# Fitting a minibinder to a Caulobacter DUF305 protein

How do you cover a surface where oily and charged side chains sit side by side? This site on the DUF305 domain-containing protein from Caulobacter is mostly helical, and mixes methionine, leucine and alanine with lysine, arginine and aspartate. A binder has to shield the nonpolar patches while leaving each charge either a partner or access to water.

Target sequence: MVGRIASIVTCRFAKQSEGKFEMRLILTAICAGSLLAAAGATGASAQSMAGHDMKGMNMSKTDMKAHAQMGRDALKMDEMRMSKAMMAVKASDFDVLWAKKMIVHHQGAIEMSRSLLKHGHDAEAKRMAQATIDENTKAKAELEMFIRKHGG

The starting minibinder has 90 residues in three helices: SMSREELFIAIRKTLIEEQEEDIKDLKEIVKELGDPELESDMEDLEEMLKMLKSQEIPSSPELQVAQLMLFGDLYEFIVDFVKKIVKKVQ

Co-folded model of the target and the binder:
Amino acid sequence: MVGRIASIVTCRFAKQSEGKFEMRLILTAICAGSLLAAAGATGASAQSMAGHDMKGMNMSKTDMKAHAQMGRDALKMDEMRMSKAMMAVKASDFDVLWAKKMIVHHQGAIEMSRSLLKHGHDAEAKRMAQATIDENTKAKAELEMFIRKHGG
Amino acid sequence: SMSREELFIAIRKTLIEEQEEDIKDLKEIVKELGDPELESDMEDLEEMLKMLKSQEIPSSPELQVAQLMLFGDLYEFIVDFVKKIVKKVQ
């Protein structure tokens, strides 16, 4: 049963690795292609002098709702990822266990802050999110160094 | 021949269908294993797909890319879950 299950999972999901790779290529092409060029053009366009500040008022109600849903869902997925990573941490030494859990905590804060940068629109919130990324990146690195020194 | 919006809708539909099929197959495997942790993980993946499917269909190119990237994040969760199953059954 276990060996059969392992074989089924391996066979079925070998394509999954290829699919993930292809999907990233498609998303990269969309991001690097004309969609990003169109966004850049609206930022530099001749509507800029008097009408530039009105760009946000041109969003449809549907697009405003989709934007809010994307932010909500991104944060929820970040929370679920962090929770699972926290439960997966294992170590026999208490100090190493604590450090590994703290690394997960800091990574979760970084991911949620990246989600704010992607989906947020408030300048103060974006500044705080960037500061959170910077601070937690440093804290994570210090904990990683501690683990290396202590056999973890 | 395809407009940008038509291409976006086609890609979104394909990602949903592919992820639905993967989740269906993984549910059968997890049910046979009977592992409560894996069952909880399956519920999380189902919830994530349900959330993303319920999103409004954006018209803005930036929002279209952002929504596709969220579906990409769910693929990452599915791949990581497959790796977890393989590790548990070895």

Nothing here is measured: the structures are computed, and every effect on binding is a prediction drawn from the modelled interface. Each mutant is built on the running best and compared with it.

## V89L

What does a larger side chain do at the end of binder helix 3? V89L is predicted to bind about as well as the starting design, which remains the running best. Binder Val89 rests against target Ala6, whereas leucine finds no lasting partner, so this contact probably contributes little.

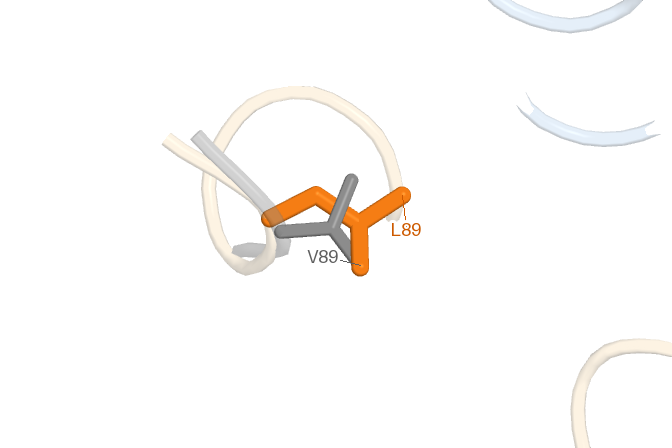
V89L, with the old binder laid onto the new pose, the old side chain gray and the new orange; target residues, blue in close-ups, are too distant to appear. Only one of the repeated predictions is pictured each time, with dashes for its possible hydrogen bonds; a bond that most other predictions lack is treated as absent in the text.

## L63V

Can valine stand in for leucine early in helix 3? L63V is expected to hurt binding badly and is discarded. Binder Leu63 nestles against target Asp63, His67 and Met70, but the mutant cannot be placed reliably on the target. The shorter, beta-branched valine may fail to fill that space.

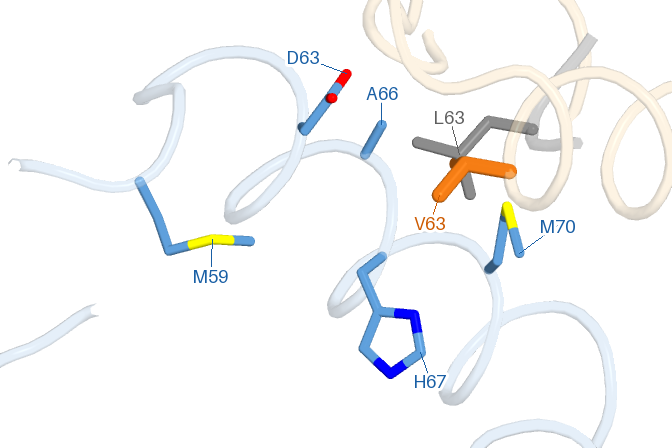
L63V with target Met59, Asp63, Ala66, His67 and Met70.

## E47K

What follows from reversing a charge on helix 2? With E47K, predicted binding is essentially unchanged, and the mutation is not kept. Both side chains lie against target Met80, presumably through their hydrocarbon stems. The lysine sits near the like charge of target Lys76, and binder Ser40 loses its hydrogen bond to target Lys84. A new contact between binder Pro58 and target Ala66 may compensate.

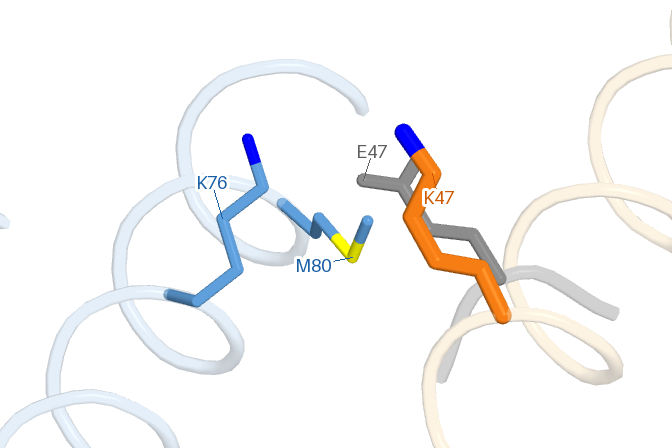
E47K with target Lys76 and Met80.

## V65F

How does an aromatic ring fare at binder position 65? V65F is predicted to bind worse, so valine stays. Valine touches target Ile30, Cys31 and Leu35. Phenylalanine loses Ile30, although binder Leu68 picks up target Cys31. This nonpolar patch seems to suit a compact side chain better.

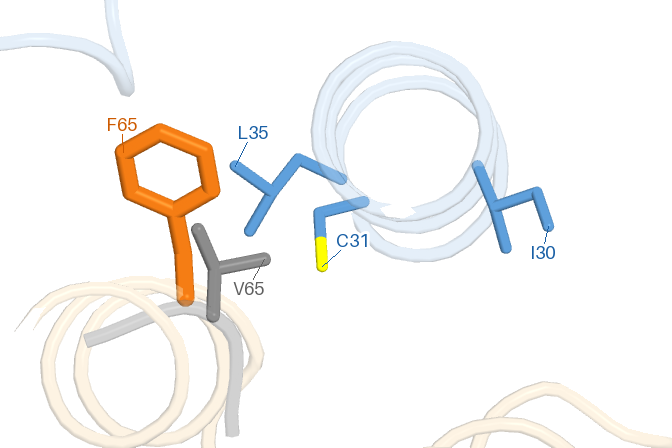
V65F with target Ile30, Cys31 and Leu35.

## M42A

What happens when a methionine on helix 2 is trimmed to alanine? M42A is expected to enhance affinity and becomes the running best. Neither residue keeps in contact with the target, so the contacts do not explain the gain. Alanine favors helices and might act through the binder's own fold.

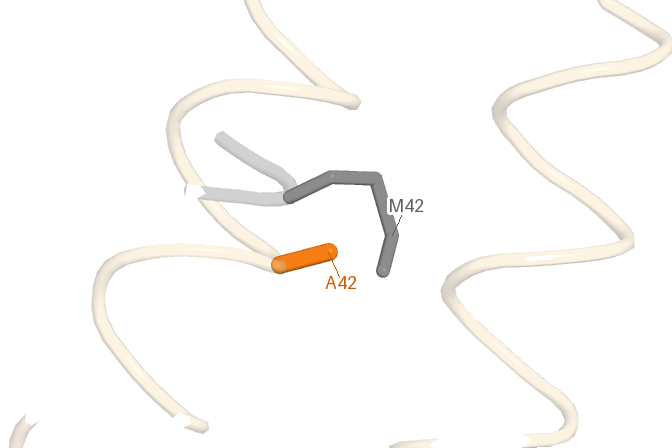
M42A, with no target residue near enough to draw.

## L70P

What does proline do within helix 3? Predicted binding is far weaker with L70P, which is dropped. Binder Leu70 lies against target Met70 and Ala74, while proline only grazes target Met77. The binder shifts: its Asp73 trades a salt bridge with target Lys118 for one with Arg81, its Ser54 gains a backbone hydrogen bond to target Gln69, and its Ser40 lets go of target Lys84. Lost packing and a distorted helix are both plausible causes.

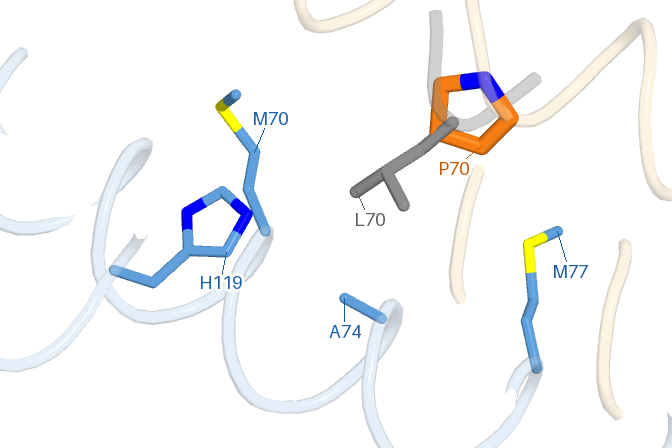
L70P with target Met70, Ala74, Met77 and His119.

## M69G

Does the neighboring methionine matter? M69G is expected neither to help nor to hurt, and the running best stands. The binder shifts on the target, but neither methionine nor glycine makes a persistent contact there, which may explain why this side chain is dispensable.

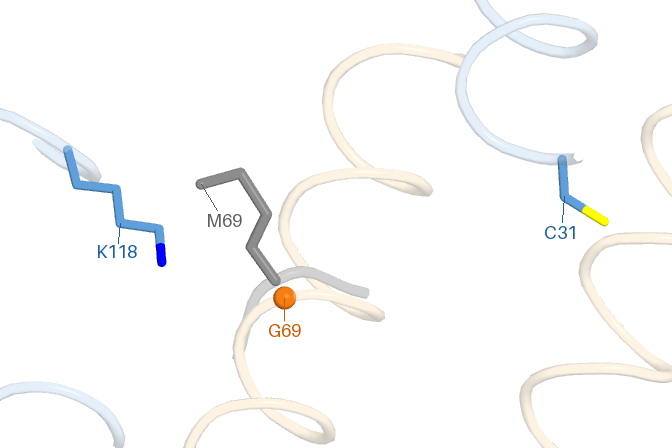
M69G with target Cys31 and Lys118.

## Q55K

How does lysine compare with glutamine in the loop after helix 2? Q55K is expected to reduce affinity sharply and is set aside. Binder Gln55 leans on target Gln69 and Met70 and hydrogen-bonds to target Asp73. Lysine could in principle pair with that aspartate, yet no dependable bound arrangement emerges. Glutamine's shape and amide geometry appear to matter more than an opposite charge.

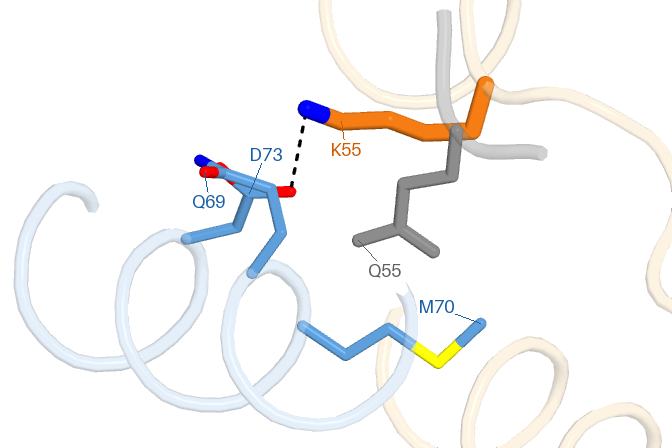
Q55K with target Gln69, Met70 and Asp73.

## E56A and L74R

What if the loop loses an acid while helix 3 gains a base? The mutant carrying E56A and L74R is predicted to bind worse, and neither mutation is kept. Binder Ala56 retains the backbone hydrogen bond to target Gln69, but gives up glutamate's salt bridge with target Lys65 and its contact with Thr62. Binder Arg74 settles against target Met77, which leucine only brushed.

The binder also moves, its Arg4 reaching target Leu35 and its Ser40 parting from target Lys84. The missing salt bridge is a possible cause, but neither mutation is tested alone.

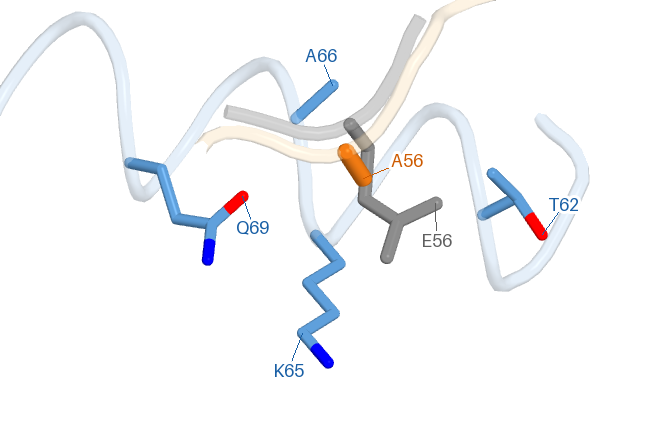
E56A with target Thr62, Lys65, Ala66 and Gln69.

## L68Y

What does tyrosine bring to binder position 68? L68Y is expected to hurt binding and goes no further. Binder Leu68 touches target Leu27 in the starting design but has no regular partner in the running best, and tyrosine finds none either. The contacts leave this loss unexplained.

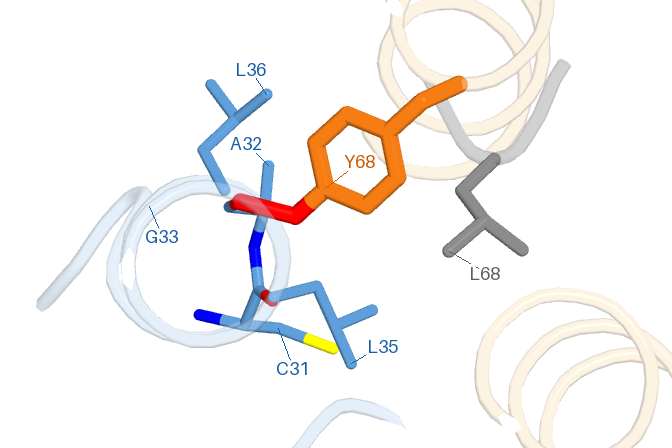
L68Y with target Cys31, Ala32, Gly33, Leu35 and Leu36.

## E21W

How does helix 1 respond to tryptophan in place of glutamate? E21W leaves predicted affinity about level and is not adopted. Binder Glu21 only skims target Arg12, and tryptophan makes no sustained contact, suggesting a peripheral position. Elsewhere, binder Arg4 gains contact with target Leu35 and Ala38, while binder Gln67 loses target Met70.

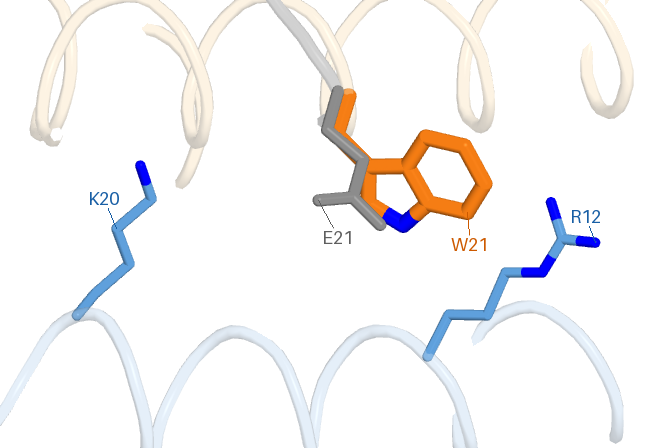
E21W with target Arg12 and Lys20.

## L68Q

What about a flexible, polar side chain at binder position 68? L68Q is predicted to bind much like the running best, so leucine remains. Glutamine reaches target Leu27, where leucine has no firm contact. An added contact evidently need not improve the prediction.

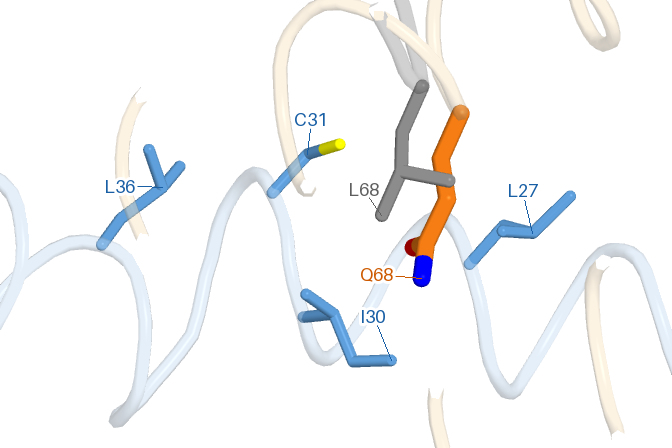
L68Q with target Leu27, Ile30, Cys31 and Leu36.

## D22E and L63R

What comes of a longer acid on helix 1 and an arginine on helix 3? Together, D22E and L63R make predicted binding much weaker, and both are discarded. In the running best, binder Asp22 forms a salt bridge with target Arg12 and a hydrogen bond to Gln16, while binder Leu63 fits against target Asp63, His67 and Met70. The mutant's placement is too uncertain to read contacts from. The L63V result casts suspicion on the loss of leucine, but D22E may contribute too.

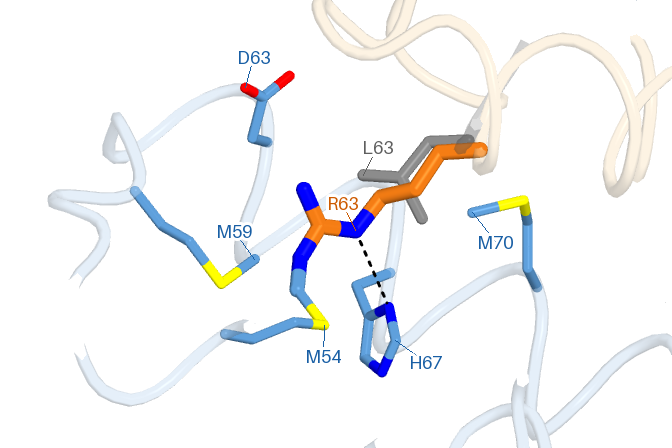
L63R with target Met54, Met59, Asp63, His67 and Met70.

## L68T

How does the small, branched threonine do at binder position 68? L68T is expected to leave affinity much the same and is not carried forward. Threonine makes only glancing contact with target Leu35, little more than leucine offers. Since glutamine and threonine are tolerated and tyrosine is disfavored, bulk may matter more here than polarity.

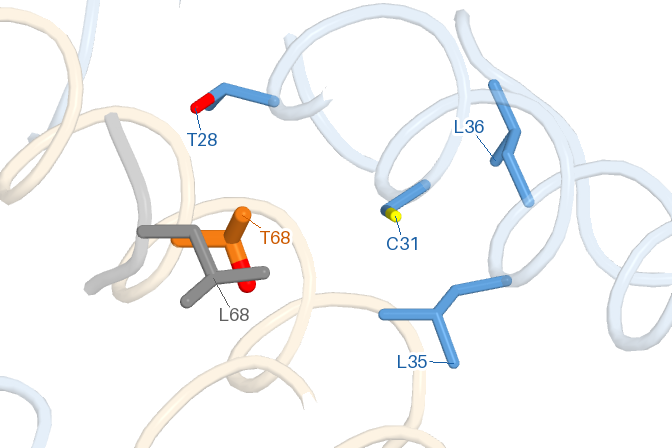
L68T with target Thr28, Cys31, Leu35 and Leu36.

## F77Y and D80E

What do an added hydroxyl and a longer acid do on helix 3? With F77Y and D80E, predicted binding is stronger, and this mutant becomes the running best. Binder Tyr77 lies against target Met77 and Arg81, as phenylalanine did, and binder Glu80 preserves aspartate's salt bridge with that arginine. Binder Gln67 loses contact with target Met70. The fit around target Arg81 may improve, but the unchanged partners do not show why, and neither mutation can be credited alone.

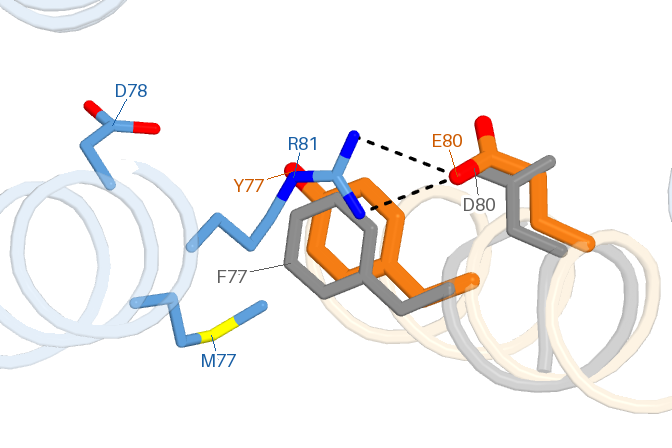
F77Y and D80E with target Met77, Asp78 and Arg81.

## The final design: M42A, F77Y and D80E

The best design overall carries these three mutations. It is predicted to bind better than the starting design, and its interface is modelled with confidence.

Final sequence: SMSREELFIAIRKTLIEEQEEDIKDLKEIVKELGDPELESDAEDLEEMLKMLKSQEIPSSPELQVAQLMLFGDLYEYIVEFVKKIVKKVQ

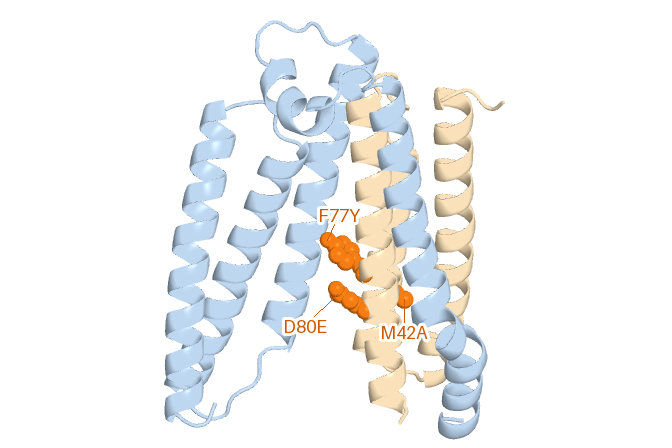
The final complex, with the target pale blue, the binder pale orange and the side chains changed by M42A, F77Y and D80E as orange spheres.

## What this target wants from a binder

The predictions favor a close fit around target Met70, supplied by the binder's loop and the start of helix 3. That means glutamine at binder position 55 to hydrogen-bond with target Asp73, and leucines at binder positions 63 and 70 for nonpolar packing. At binder position 65, facing target Leu35, compact valine is preferred to phenylalanine.

The favored design also meets the target's positive charges with acids. Binder Asp22 and Asp25 pair with target Arg12, binder Asp41 and Asp44 with target Lys84, and binder Glu56 with target Lys65, though none of these is tested in isolation. Near target Arg81, the predictions favor binder Tyr77 and Glu80 as a pair. Away from direct contact, they favor alanine at binder position 42.

In the binder, the predictions argue against replacing Leu63 or Gln55, putting proline at position 70, or adding aromatic bulk at 65 or 68. Binder positions 21, 47, 69 and 89 tolerate the substitutions tried, with no predicted gain.